The target is a bacterial protein of the glyoxalase/bleomycin resistance/extradiol dioxygenase family. Its binding site combines a helical surface with neighboring loops and a few strand residues.

Target sequence: MTLRMELFVNNLAVSSDFYCRILGFEKTKESERYIAVKSGNAILGLGLLSKLSSNHHLRPKSPYERVGGGVEIVLEIDDIETYYQRIVSEKYPIQEPLQQRSWGLTDFRIIDPDGYYLRITSKNKSSRAELLNGLGKRAQEPVKPVLPES

The starting design is a minibinder of 71 residues: GESASQILYRFLAVGRKHPYDPEAQRRKARRILDENAGRPEVLREVEELAEGYAEQGNPVMQAVVEILRSR

On the target, a helix presents Val14, Asp17, Phe18 and Arg21, while loops supply Asn10, Asn11, Arg59, Tyr92, Pro93 and Pro113. The binder meets this surface mainly with its first and third helices. All structures and binding changes here are computed, not measured. Each round makes one substitution in the incumbent, the best design so far, and is judged against it.

Round 1 puts glycine in place of the binder's Ala13, and predicted binding is greatly reduced. In the first helix, alanine rests its methyl group against the target's Pro93; with glycine, the binder has no reliably modelled position on the target. Glycine removes that methyl and makes the backbone more flexible, so a less stable helix may be part of the cost.

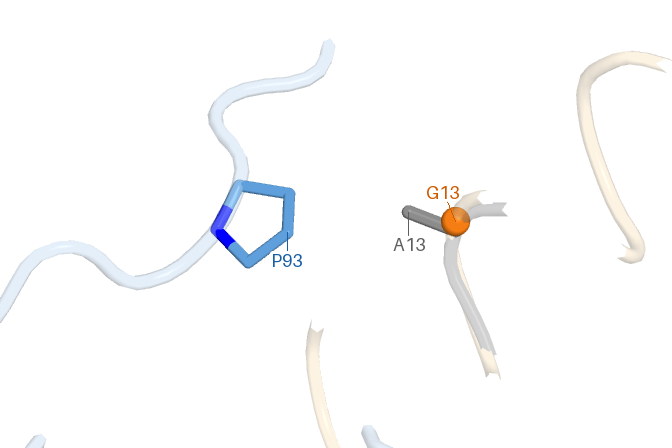
Glycine (orange) in place of Ala13 (gray), overlaid on the earlier pose, with the target's Pro93 in blue. Throughout, dashed lines are the polar contacts of just the one model drawn; the text goes by what most predictions agree on, which may be fewer bonds.

In round 2, lysine in place of Tyr9 is computed to be highly unfavorable. This first-helix tyrosine lies against the target's Tyr92 and hydrogen bonds to its Asp17 and the backbone of its Phe18. The lysine variant yields no trustworthy complex. Although lysine could in principle pair with an aspartate, a flexible, charged chain probably cannot stand in for a broad ring with a precisely held hydroxyl.

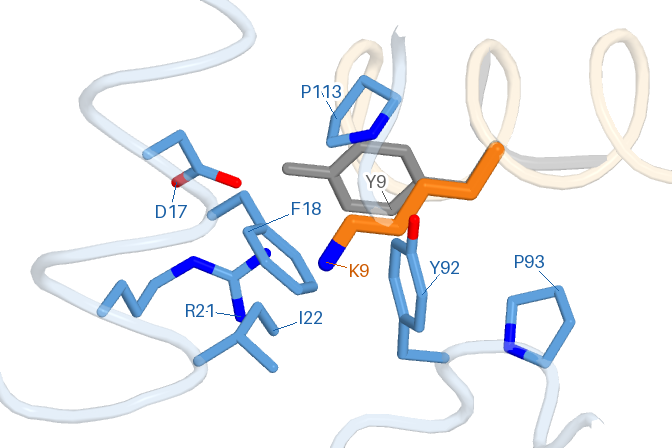
Lysine in place of Tyr9, overlaid on the earlier pose, near target residues including Asp17, Phe18 and Tyr92.

Round 3 tries asparagine in place of Gln56, in the binder's third helix, and predicted binding is improved. Glutamine leans on the target's Asn10 and Ser50, whereas asparagine forms a hydrogen bond with Asn10. Both side chains end in an amide, so shortening the chain by one carbon seems to set that group at a better distance. This variant becomes the incumbent.

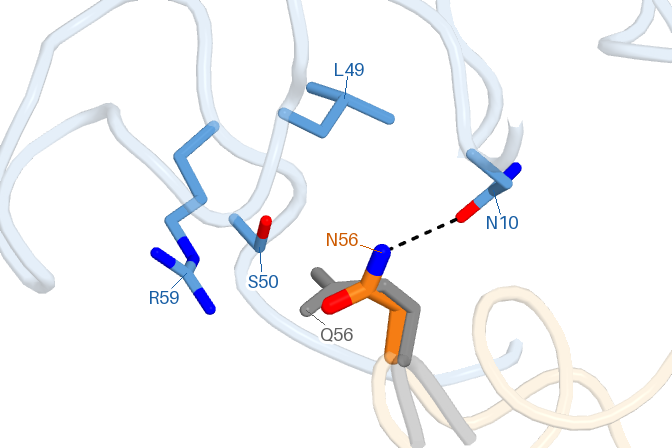
Asparagine in place of Gln56, with the target's Asn10, Leu49, Ser50 and Arg59.

With phenylalanine in place of Tyr9 in round 4, predicted binding is weaker. In the incumbent, the tyrosine hydrogen bonds to the target's Asp17 and to the backbone of its Val14 and Phe18. Phenylalanine keeps the ring against the target's Tyr92 and Pro113 and touches Val14, but the hydrogen bonds are gone. Since the two residues differ only by a hydroxyl, that group appears to contribute beyond what the ring provides.

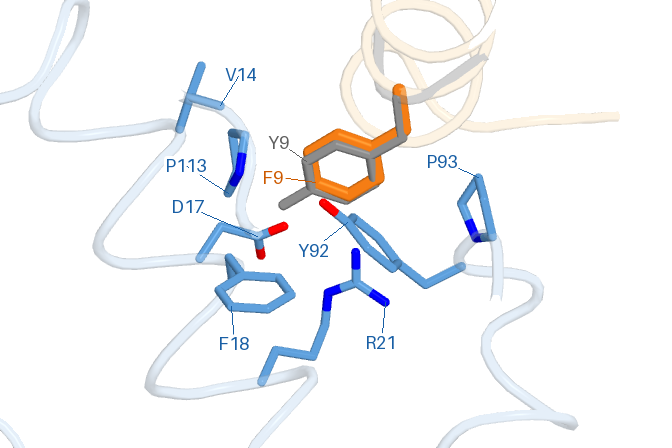
Phenylalanine in place of Tyr9, among target residues including Val14, Asp17, Phe18, Tyr92 and Pro113.

Round 5, serine in place of Leu12, is predicted to be very harmful. Leucine reaches from the binder's first helix to the target's Pro113, and without it no dependable binding arrangement emerges. A proline ring offers a nonpolar surface, which the small, polar serine is probably unable to cover.

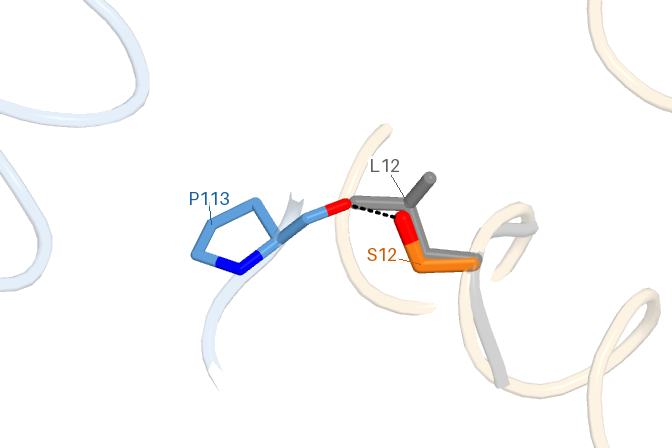
Serine in place of Leu12, beside the target's Pro113.

Leucine in place of Ala13, in round 6, leaves predicted binding essentially unchanged. The incumbent's alanine only grazes the target's Pro93, and leucine settles against it more fully. There is evidently room for a larger side chain, but added contact need not bring added benefit. Alanine and leucine both favor helices, which fits the idea that glycine's problem lies in the backbone. Alanine stays.

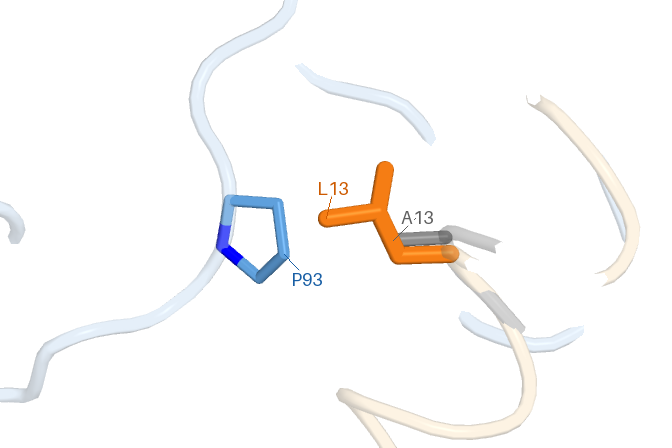
Leucine in place of Ala13, beside the target's Pro93.

Round 7 introduces aspartate in place of Gln6, and the substitution is computed to be favorable. From the binder's first helix, glutamine makes only glancing contact with the target's Arg21 and Glu90. Aspartate forms a salt bridge with Arg21, and pairing a negative charge with this positive one is the likely source of the gain. The new incumbent carries both Asp6 and Asn56.

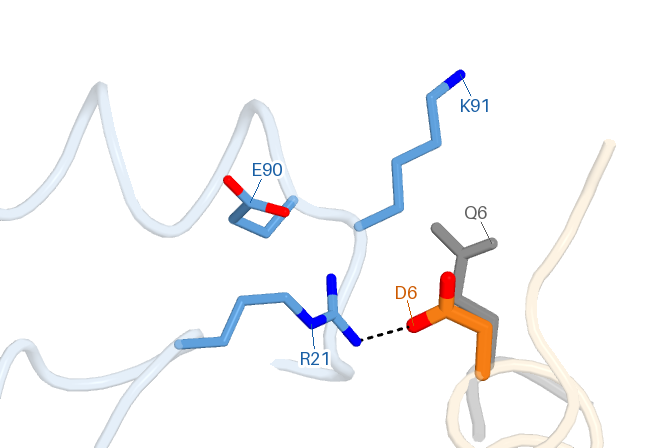
Aspartate in place of Gln6, with the target's Arg21, Glu90 and Lys91.

In round 8, valine in place of Asp6 reduces predicted binding. The salt bridge gives way to faint contact with the target's Arg21 and Glu90, and the binder's neighboring Ser5 loses its contact with the target's Asp17. Neither valine nor glutamine carries a charge, which supports the view that charge is what matters here. Aspartate is retained.

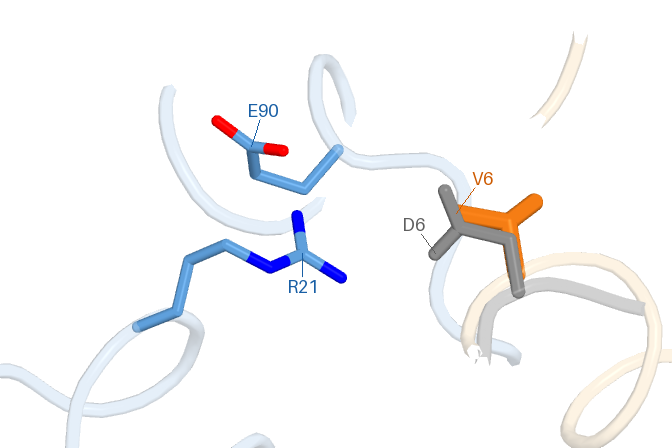
Valine in place of Asp6, with the target's Arg21 and Glu90.

Round 9 puts threonine in place of Glu48, and the substitution is predicted to be harmless, though no help. Either residue, sitting in the binder's third helix, merely brushes the target's Asn11. The position appears too peripheral for this change of length and charge to matter, and the incumbent keeps glutamate.

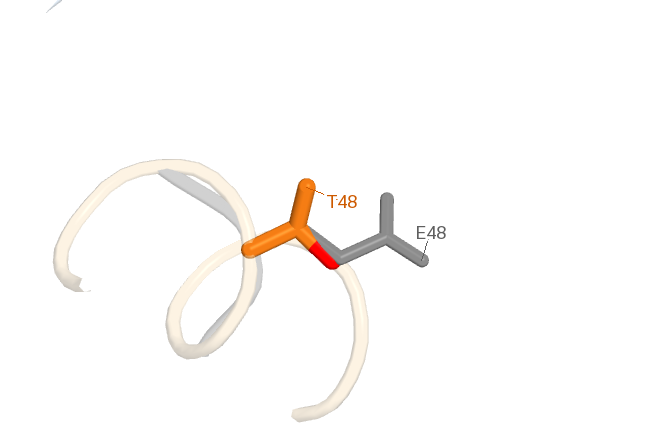
Threonine in place of Glu48, with no target residue near enough to be drawn.

The round 10 variant, with valine in place of Leu12, is expected to be a much weaker binder. Leucine lies against the target's Pro113, while the valine design cannot be placed on the target with any certainty. Taken with serine, this suggests that nonpolar character alone is insufficient. Valine is shorter and branches next to the backbone, so it may both fall short of the proline and suit the helix less well.

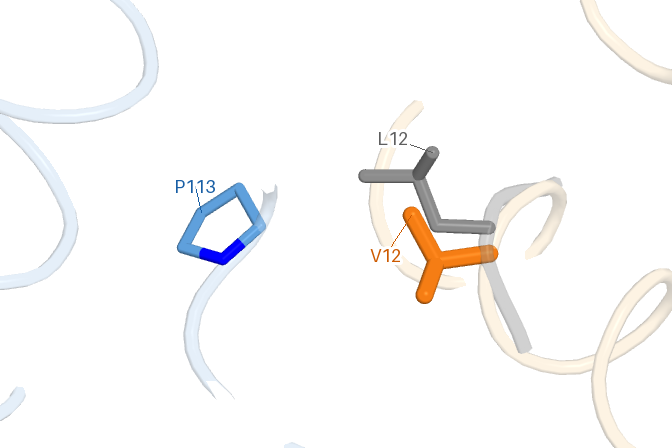
Valine in place of Leu12, overlaid on the earlier pose, with the target's Pro113.

Round 11 tests valine in place of Asn56, and predicted binding is sharply reduced. The hydrogen bond to the target's Asn10 disappears, leaving valine scarcely in contact with that residue. Valine's side chain can neither donate nor accept a hydrogen bond, which plausibly makes it a poor partner for this polar patch.

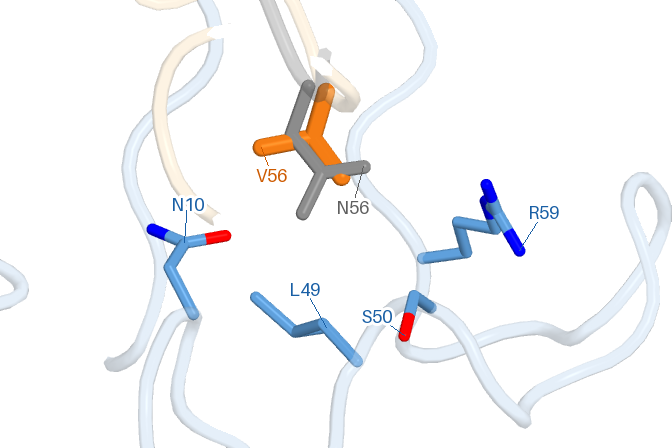
Valine in place of Asn56, with the target's Asn10, Leu49, Ser50 and Arg59.

In round 12, isoleucine in place of Ser5 makes predicted binding stronger. Both residues sit against the target's Asp17 from the binder's first helix, so the local contact alone does not explain the gain. Elsewhere, the binder's Tyr9 gains packing against the target's Val14, and its Asn56 gains a hydrogen bond to the target's Arg59, while its Leu49 loses a backbone hydrogen bond to the target's Asn11. The bulkier side chain may subtly reseat the binder. Ile5 joins Asp6 and Asn56 in the incumbent.

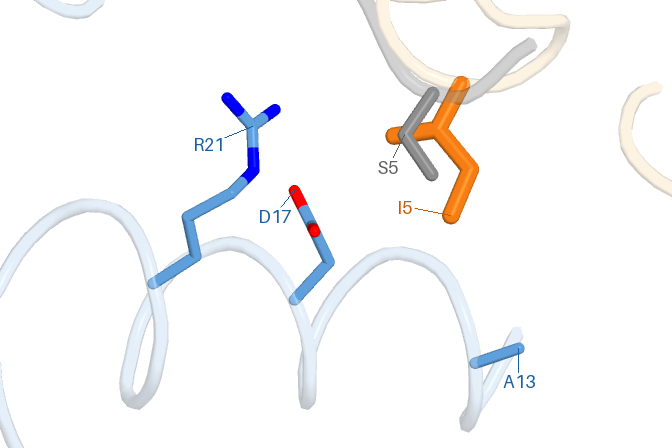
Isoleucine in place of Ser5, with the target's Ala13, Asp17 and Arg21.

Round 13 puts arginine in place of the binder's Leu49, which is computed to be strongly unfavorable. This third-helix leucine covers the target's Val14, and the arginine variant has no convincing docked arrangement. A likely reason is that arginine brings a long, charged group into a hydrophobic contact, where shedding its surrounding water is costly.

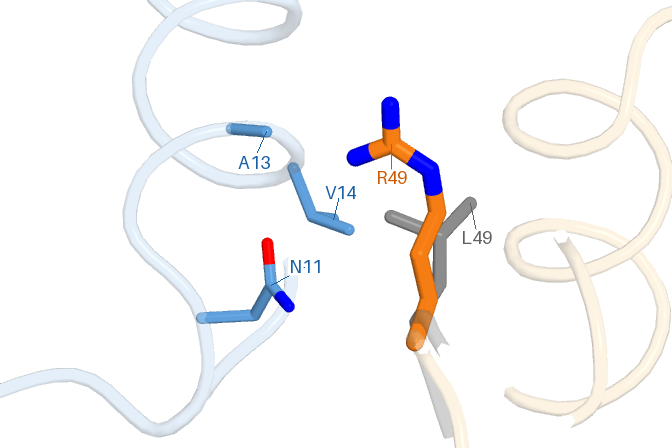
Arginine in place of the binder's Leu49, overlaid on the earlier pose, with the target's Asn11, Ala13 and Val14.

Valine in place of Tyr53, in round 14, leaves predicted binding far weaker. From the third helix, tyrosine spreads across the target's Asn10, Asn11, Val14 and Pro113; valine reaches only Asn10. The binder's Tyr9 also loses its packing against the target's Val14, and its Asn56 loses the bond to the target's Arg59. New contacts form from the binder's Tyr9, Ala13 and Asn56 to the target's Ile22, Pro93 and Asn10, respectively, but they apparently cannot replace a ring that spans separate parts of the site.

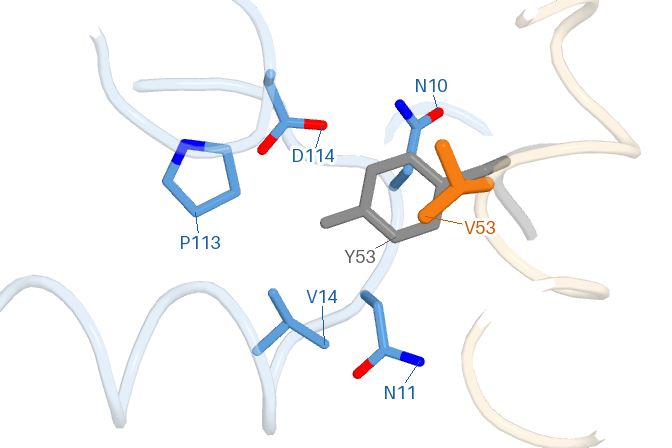
Valine in place of Tyr53, with the target's Asn10, Asn11, Val14, Pro113 and Asp114.

Round 15 tries threonine in place of Ser3, and predicted binding is about the same. The position lies in a loop near the binder's amino terminus, where neither residue makes lasting contact with the target. An extra methyl group presumably has little to act on, and serine remains.

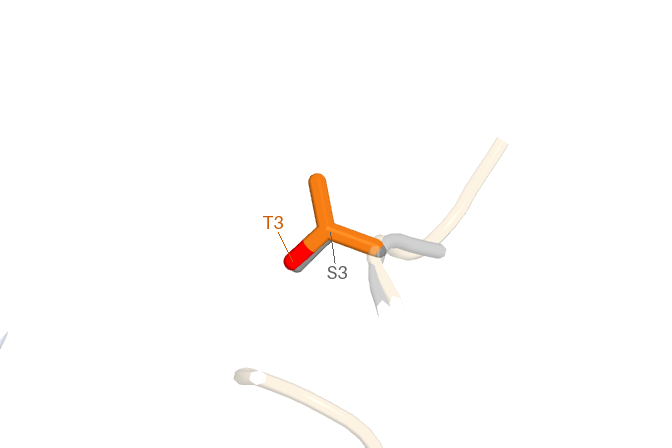
Threonine in place of Ser3, with no target residue close enough to show.

In round 16, tyrosine in place of Asn56 is predicted to be harmful. Asparagine hydrogen bonds to the target's Asn10 and Arg59. Tyrosine keeps a bond to Arg59 and lies against the target's Leu49, Ser50 and Arg59, but gives up Asn10. The binder also gains packing from Tyr9 and Ala13 to the target's Ile22 and Pro93, and its Arg16 gains a hydrogen bond to the backbone of the target's Ile111. Glutamine, valine and tyrosine all lack the bond to Asn10 and all trail asparagine, suggesting that this bond outweighs the extra contact.

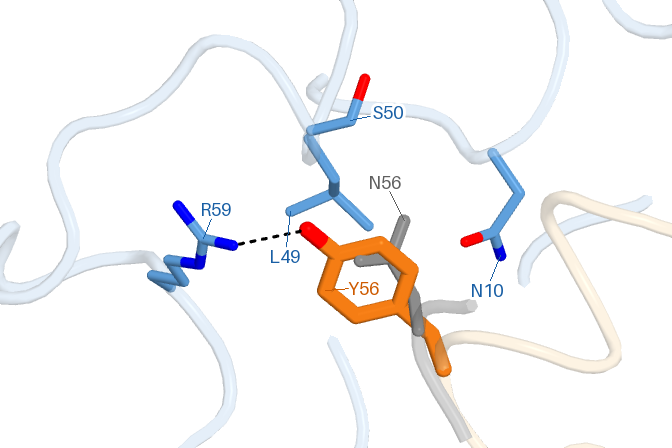
Tyrosine in place of Asn56, with the target's Asn10, Leu49, Ser50 and Arg59.

The best design overall is the incumbent from round 12, with isoleucine in place of Ser5, aspartate in place of Gln6 and asparagine in place of Gln56. It is expected to be a much stronger binder than the starting design, and its interface is modelled with confidence.

Final sequence: GESAIDILYRFLAVGRKHPYDPEAQRRKARRILDENAGRPEVLREVEELAEGYAENGNPVMQAVVEILRSR

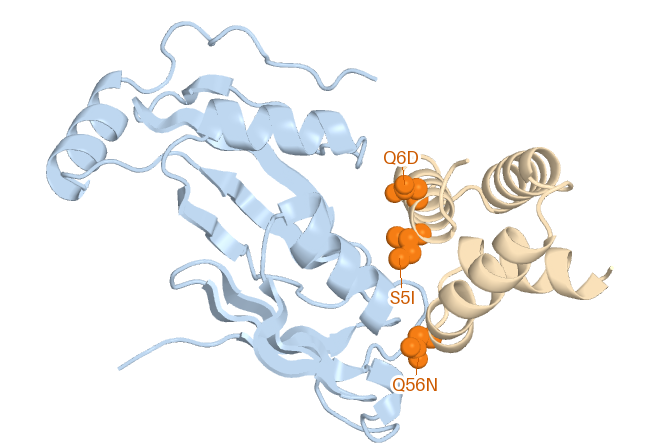
The whole final complex, with the target pale blue, the binder pale orange, and the binder's Ile5, Asp6 and Asn56 side chains as orange spheres.

Against this target, the predictions favor a binder that covers the target's Val14 and Pro113 with sizable nonpolar and aromatic side chains. On the binder, that means leucine at positions 12 and 49 and tyrosine at 9 and 53, with the Tyr9 hydroxyl available to bond with the target's Asp17 and nearby backbone. The binder's Leu8 also contacts the target's Val14, and its Arg16 meets the target's Ile111 and Asp112, although neither position is varied here.

Around that core, the predictions favor a negative charge at binder position 6 facing the target's Arg21, a short amide at 56 facing the target's Asn10 and Arg59, and isoleucine over serine at 5. Binder positions 3 and 48 tolerate threonine, and 13 accepts alanine or leucine. The predictions argue against glycine at 13, shorter side chains at 12 or 53, a positive charge at 9 or 49, and any substitution that sacrifices the polar pairings at 6, 9 or 56.